# Fitting a nanobody to the helices of a DUF6794 protein

How do you grip a surface that is greasy and charged at once? The site considered here, on a bacterial DUF6794 domain-containing protein, is mostly helical and mixes leucines, isoleucines and tyrosines with acidic and basic side chains. A binder has to cover the hydrocarbon without stranding the polar groups beside it.

The target: MVDWNYPRTVDQAVERLISDLSLKDRVYVANLAREDLYLIHISLRSHIGQELGLWSGNKDLIESCRVMSGSPELRADQCPAVILEALWKKLRETHTLREVENKGFRQCGQ

The starting nanobody: QVQLQESGGGLVQAGGSLRLSCAASGSDISNKFVGWYRQAPGKQREFVAISFRSLRLYAGSVKGRFTISRDNAKNTVYLQMNSLEPEDTAVYYCNVVRNGTEYWGQGTQVTVSA

Backbone model:
């Protein structure tokens, strides 16, 4: 029986990951382009799989990943990518860097 | 063409401490994910710790005993290992990701005797 220590849904997993990030790091992740998500995936997949119980029989989280991705055959080793994309999308809704006209940031798009 | 050199491994008695170093050349690692992993004989490589900016994540088995840190001026990442246990015996590797490519060091052996 999976105990209460592991997140059982993608939303719960994302909330746990956000709680480990500083505000500055949340903003950084939120402003990554989709093409750059591989940076966080490659680096964090072992942590996510190992510490969220994906390798240890967290079937509820695996099933949540299958539902979210629309992929009923999704394997446990593919779940970290689903979770990280959900993290990125969530952070983009709440932590996206806006242009700051009066501060002179050099990244203002023209 | 990033090169990583681990050092600081060795033989230590249980309860002891070691500090591992991962020195990088060929690329500045100050804004990159740098991780420590370990592999015991006959086992799969497992995650130990990762550092990125202010983010510090640890495997549950080492949390509270191991600390990852950086010296960006030396382009180096450290793993301070305290309260070592025989189960920590492994080859320790550092890893950096640059432009979608993983770079690994050759590893340093840590052996913890009872």
């Amino acid at each position: 029986m999976v105990d209460w220590n592991y997140p059982r849904t993608v939303d719960q997993a994302v909330e746990r990951l956000i709680s480990d990030l500083s505000l500055k790091d949340r903003v950084y992740v939120a402003n990554l382009a989709r093409e750059d998500l591989y940076l966080i995936h490659i680096s964090l997949r072992s942590h996510i799989g190992q510490e969220l119980g994906l390798w240890s029989g967290n079937k509820d989280l695996i099933e949540s990943c299958r539902v979210m991705s629309g992929s009923p055959e999704l394997r446990a080793d593919q779940c970290p990518a689903v979770i990280l994309e959900a993290l990125w999308k969530k952070l983009r809704e709440t932590h996206t860097l806006r242009e700051v006209e009066n501060k002179g940031f050099r990244q203002c798009g023209q | 063409q990033v090169q990583l050199q681990e050092s600081g491994g060795g033989l230590v008695q249980a309860g002891g401490s070691l500090r591992l170093s991962c020195a990088a050349s060929g690329s500045d690692i100050s804004n990159k994910f740098v991780g420590w992993y370990r592999q015991a004989p006959g086992k799969q490589r497992e995650f130990v710790a990762i550092s990125f900016r202010s983010l510090r994540l640890y495997a549950g088995s080492v949390k509270g005993r191991f600390t990852i840190s950086r010296d960006n001026a030396k382009n180096t990442v450290y793993l301070q290992m305290n309260s070592l246990e025989p189960e920590d015996t492994a080859v320790y590797y550092c890893n950096v990701v640059r432009n979608g490519t993983e770079y690994w060091g050759q590893g340093t052996q840590v052996t913890v005797s009872a």

Residues are numbered sequentially along each chain, not by an antibody numbering scheme. Every structure here is predicted, and every verdict on binding is computed from those structures rather than measured. Each design mutates the running best and is compared with it.

## CDR2, CDR3 and the target's tyrosines

Mutate Phe52→Asn, and predicted binding to the target diminishes. In CDR2, Phe52 rests against the target's Tyr28. Asparagine hydrogen-bonds to that tyrosine instead, but the binder's Arg53 loses touch with it, and Ser54 and Leu55 lose their hydrogen bonds to the target's Asp25. The ring probably helps seat the whole loop.

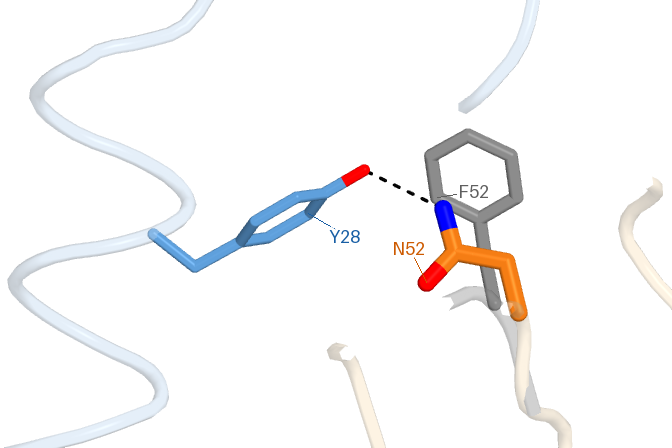
Phe52→Asn beside the target's Tyr28, with the old binder laid onto the new pose, the old side chain gray, the new one orange and target residues blue. In every panel, a dashed line is a polar contact in that particular model; the text counts only contacts that most of the models share.

In the Gly100→Arg variant, the modelled interaction is strengthened. Glycine in CDR3 only grazes the target's Tyr38, Leu39 and Ile42, whereas arginine lies against Tyr38 and Ile42. Its long stem and flat tip plausibly cover surface that glycine leaves bare. This becomes the running best.

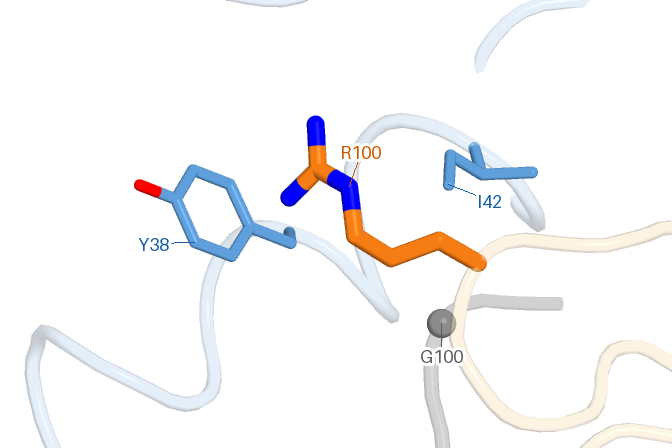
Gly100→Arg with the target's Tyr38 and Ile42.

Here's my read on Leu57→Pro with Tyr58→Phe: probably a large loss in predicted affinity. In CDR2, Leu57 nestles among the target's Leu21, Leu44 and His47, while Tyr58 only brushes His47. The mutant has no reliable placement on the target. Proline may distort the backbone, but the two mutations cannot be separated.

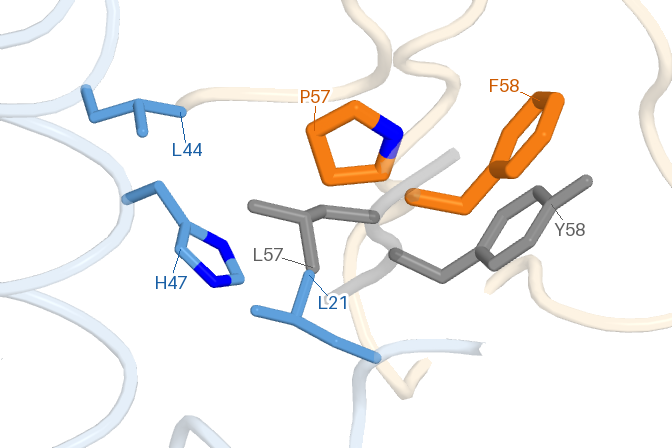
Leu57→Pro and Tyr58→Phe with the target's Leu21, Leu44 and His47.

Should Ser54→Gly and Arg100→Tyr be made, recognition is expected to deteriorate sharply. Glycine removes the CDR2 hydroxyl that bonds to the target's Asp25, and tyrosine puts a rigid ring where arginine meets Tyr38 and Ile42. No trustworthy complex emerges, and either mutation could be responsible.

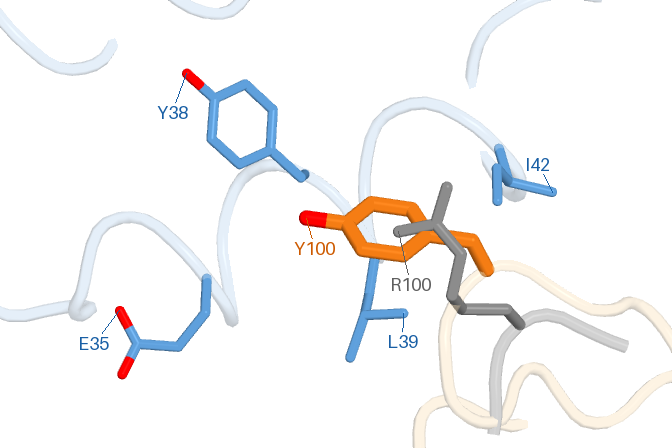
Arg100→Tyr with the target's Glu35, Tyr38, Leu39 and Ile42.

Consider Arg100→Gln. Relative to the running best, computed affinity is lowered. Glutamine still lies against the target's Tyr38 and Ile42, so the contacts do not explain the drop. Arginine's extra reach or its charge may matter.

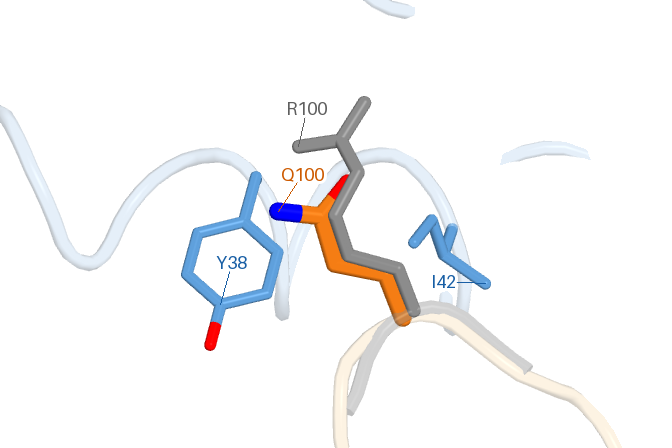
Arg100→Gln with the target's Tyr38 and Ile42.

## Around the target's Asp25 and Leu44

Our model suggests that Leu55→Gln with Ala59→Leu severely hinders recognition. In CDR2, Leu55 leans on the target's Asp25 and bonds to it through the backbone, while Ala59 skims Gln50 and Glu51. The pair makes one position polar and the other bulky, and the binder's placement becomes too uncertain to interpret.

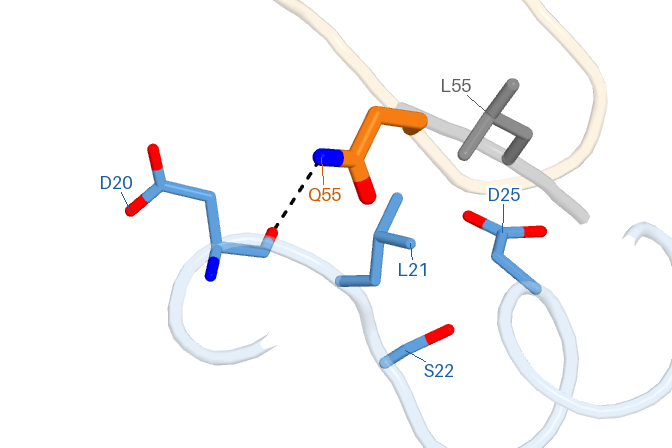
Leu55→Gln with the target's Asp20, Leu21, Ser22 and Asp25.

Mutate Leu57→Ile, and predicted binding falls. Isoleucine keeps the target's Leu44 and His47 but lets go of Leu21. The two side chains are isomers, so shape is the likely cause: isoleucine branches closer to the backbone and fills the space differently.

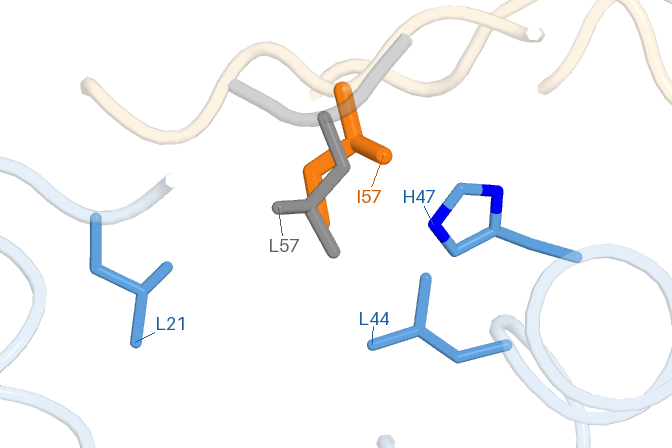
Leu57→Ile with the target's Leu21, Leu44 and His47.

In the variant combining Ile50→Leu and Asn99→Gly, the computed interaction is stronger. In CDR2, Leu50 keeps the target's Leu44 but gives up Ser43. In CDR3, Asn99 has no lasting contact, while glycine comes just within reach of the target's Tyr38, Leu39 and Ile42. The binder's framework Tyr37 also gains a contact with the target's Ser46. The binder may be settling differently, though neither mutation can claim sole credit. Both enter the running best.

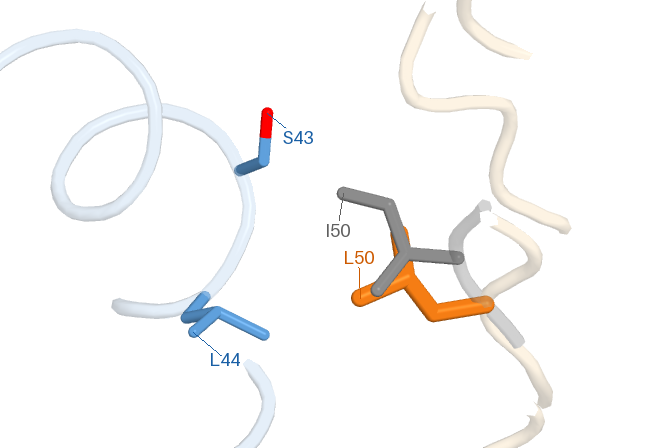
Ile50→Leu with the target's Ser43 and Leu44.

My read on Ser54→Thr is probably no real difference in predicted affinity. Both side chains offer a hydroxyl, and both hydrogen-bond to the target's Ser22 and Asp25. The added methyl seems tolerated, but the running best keeps serine.

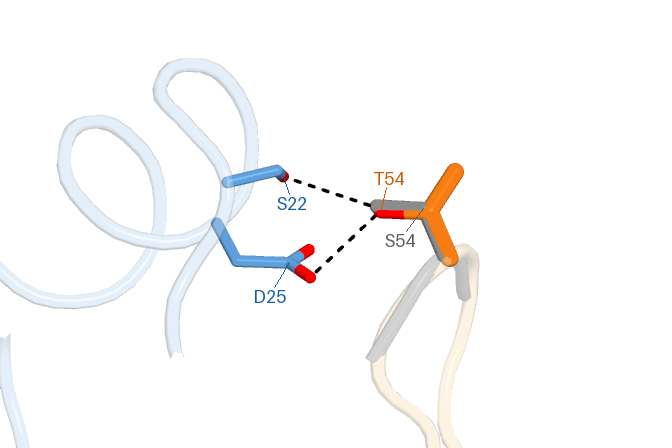
Ser54→Thr with the target's Ser22 and Asp25.

## Aromatic and charged contacts across the two loops

Should Phe52→Tyr and Gly99→Asn be made, modelled recognition deteriorates greatly. Tyr52 stays against the target's Tyr28 and adds a hydrogen bond, while the restored Asn99 loses glycine's light contacts. The binder's Leu55 gains contact with the target's Asp25, but Arg53 loses its salt bridge to Asp25 and Ser54 its bond to Ser22. Whichever mutation is responsible, an added hydrogen bond does not rescue the pair.

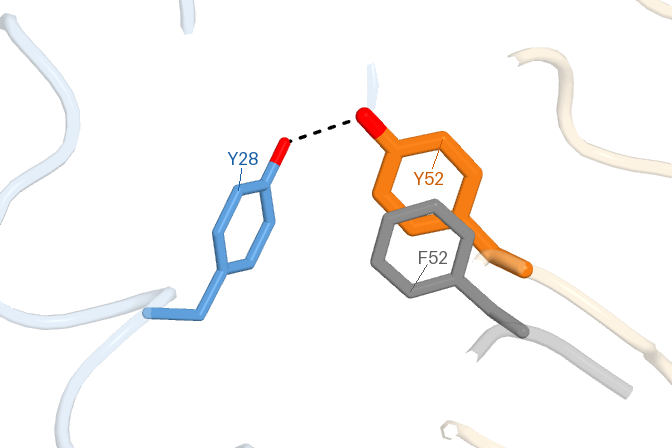
Phe52→Tyr with the target's Tyr28.

Consider Glu102→Asp: predicted affinity drops steeply. In CDR3, Glu102 lies along the target's Ile42 and forms a salt bridge with Arg45. Aspartate has the same charge but is one carbon shorter, and it loses the bridge and nearly all contact with Ile42. Over in CDR2, the Arg53 bridge and the Ser54 bond to the target's Ser22 also go. Reach appears to be essential here.

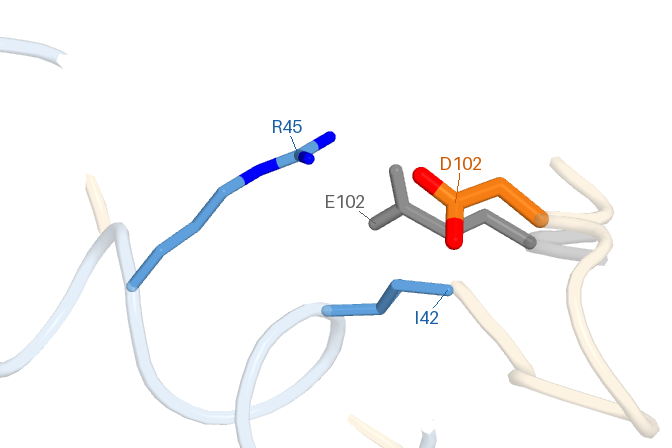
Glu102→Asp with the target's Ile42 and Arg45.

Our model suggests that Phe52→Leu with Leu55→Tyr badly hinders recognition. The pair takes away the ring facing the target's Tyr28 and introduces one where leucine meets Leu21 and Asp25. No dependable arrangement is found, so lost contact and crowding both remain possible explanations.

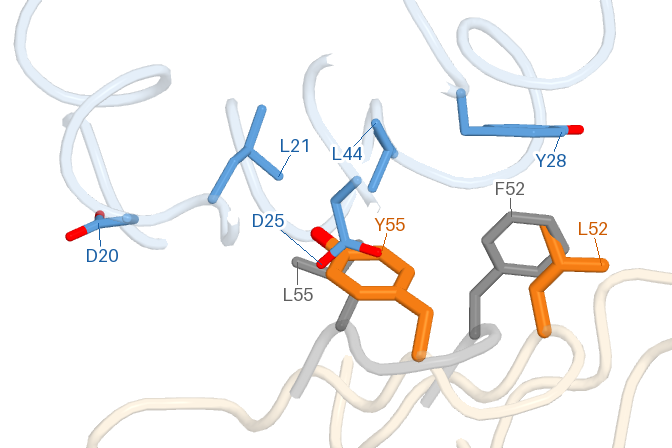
Leu55→Tyr and Phe52→Leu with the target's Asp20, Leu21, Asp25, Tyr28 and Leu44.

## From the target's Leu21 to its Ile42

Mutate Leu55→Met, and predicted binding is enhanced. Methionine keeps the contact with the target's Leu21 and the backbone bond to Asp25, and now also lies against Asp25. Its flexible, unbranched chain may suit this border between greasy and polar surface. The binder's Arg100 picks up the target's Ile42 in this model. The Arg53 bridge and the Ser54 bond to Ser22 disappear again, so they seem dispensable. Met55 joins the running best.

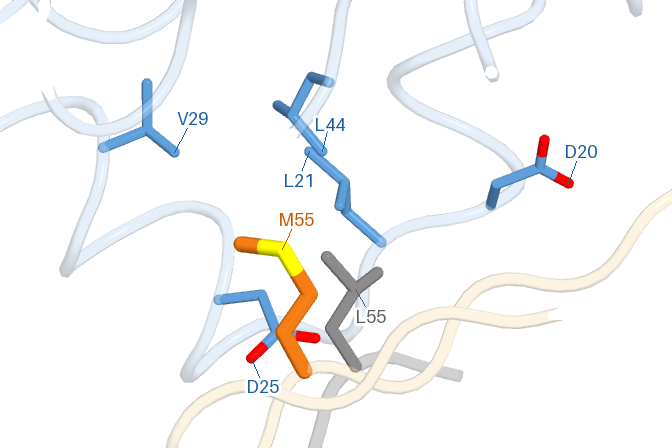
Leu55→Met with the target's Asp20, Leu21, Asp25, Val29 and Leu44.

In the Leu57→Arg variant, the modelled interaction is much weaker. Leucine here contacts the target's Asp20 and His47, and arginine keeps both, adding a salt bridge to the first and a hydrogen bond to the second. Meanwhile the binder's Phe33, in CDR1, loses the target's Ile40. The contacts alone hardly explain so large a drop, though burying a long, charged side chain may be costly.

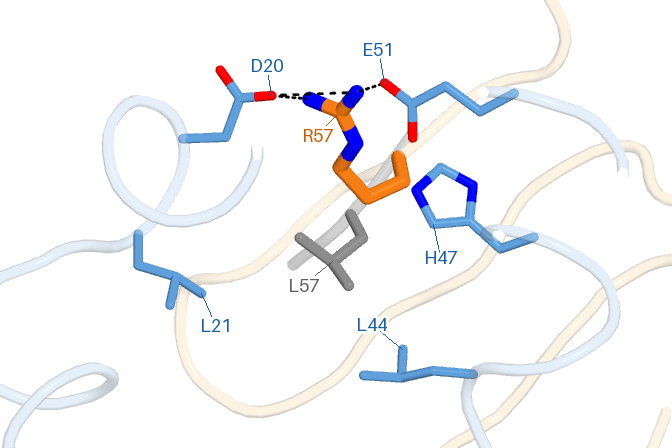
Leu57→Arg with the target's Asp20, Leu21, Leu44, His47 and Glu51.

My read on Ala59→Leu with Arg100→Met is probably a major loss in computed affinity. Despite its bulk, Leu59 still only skims the target's Gln50 and Glu51. Met100 holds Tyr38 but loses Ile42. That fits a preference for arginine, although Ala59→Leu appears in an earlier steep decline too and could share the blame.

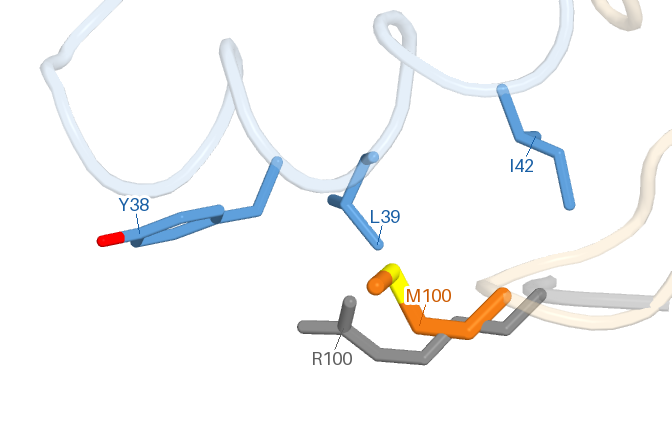
Arg100→Met with the target's Tyr38, Leu39 and Ile42.

## CDR2 between the target's Tyr28 and Ser43

Should Phe52→Ile be made, recognition is expected to worsen. Isoleucine leaves the target's Tyr28 for Ser43 and Leu44, and the binder's framework Phe47 gains contact with the target's Gln50. These gains apparently cannot replace the pairing of aromatic rings, so hydrophobicity alone seems insufficient.

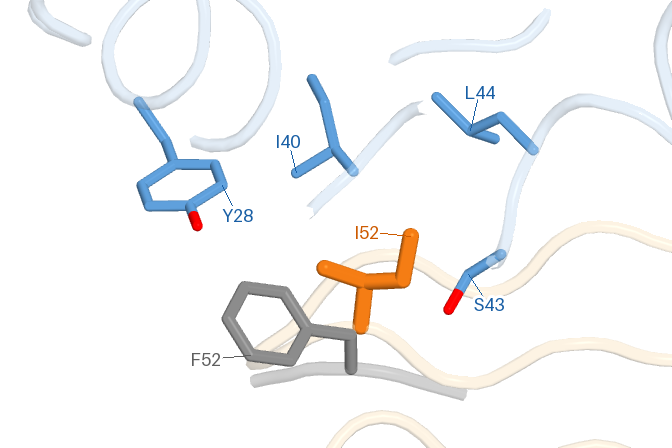
Phe52→Ile with the target's Tyr28, Ile40, Ser43 and Leu44.

Consider Leu50→Ile with Arg53→Leu. Predicted affinity is about level with the running best. Ile50 regains the target's Ser43 alongside Leu44, while Leu53 lacks arginine's contact with Tyr28 and finds no lasting replacement. Both positions may be tolerant, or the effects may cancel. Neither mutation is kept.

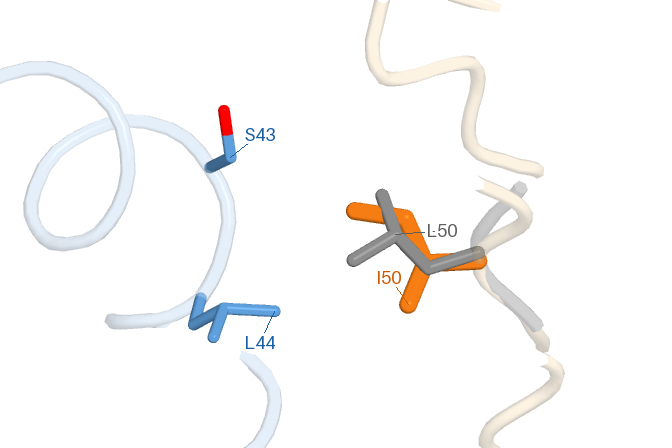
Leu50→Ile with the target's Ser43 and Leu44.

## What this target asks of a binder

The overall best design carries Ile50→Leu, Leu55→Met, Asn99→Gly and Gly100→Arg. It is predicted to bind far better than the starting nanobody, with a confidently modelled interface.

Its sequence: QVQLQESGGGLVQAGGSLRLSCAASGSDISNKFVGWYRQAPGKQREFVALSFRSMRLYAGSVKGRFTISRDNAKNTVYLQMNSLEPEDTAVYYCNVVRGRTEYWGQGTQVTVSA

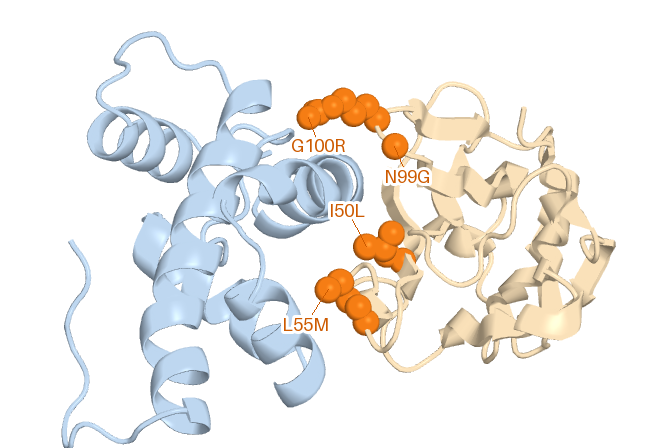
The final complex, with the target pale blue, the binder pale orange and side chains that differ from the start shown as orange spheres.

In CDR2, the predictions favor phenylalanine at 52 against the target's Tyr28, a small hydroxyl side chain at 54 for Asp25, flexible methionine at 55 over Leu21 and Asp25, and leucine at 57 beside His47. Position 50 appears to accept leucine or isoleucine against the target's Leu44.

In CDR3, they favor arginine at 100 across the target's Tyr38 and Ile42, and glutamate at 102, long enough to reach Arg45. Glycine at 99 accompanies the best designs but is never tested alone.

Other contacts support the modelled interface without having been mutated. The binder's Phe33 covers the target's Ile40 and Ser43, Val97 meets Ile42, and framework Tyr37 and Phe47 lie along the helix bearing Ser46. The binder's Gly60 and Lys63 make polar links to the target's Glu51 and Asp20, respectively.

The predictions argue against removing the ring at 52, shortening the side chains at 100 or 102, and putting charge or early branching at 57. On this surface, they favor side chains of the right shape and reach over those that simply add a hydrogen bond or salt bridge.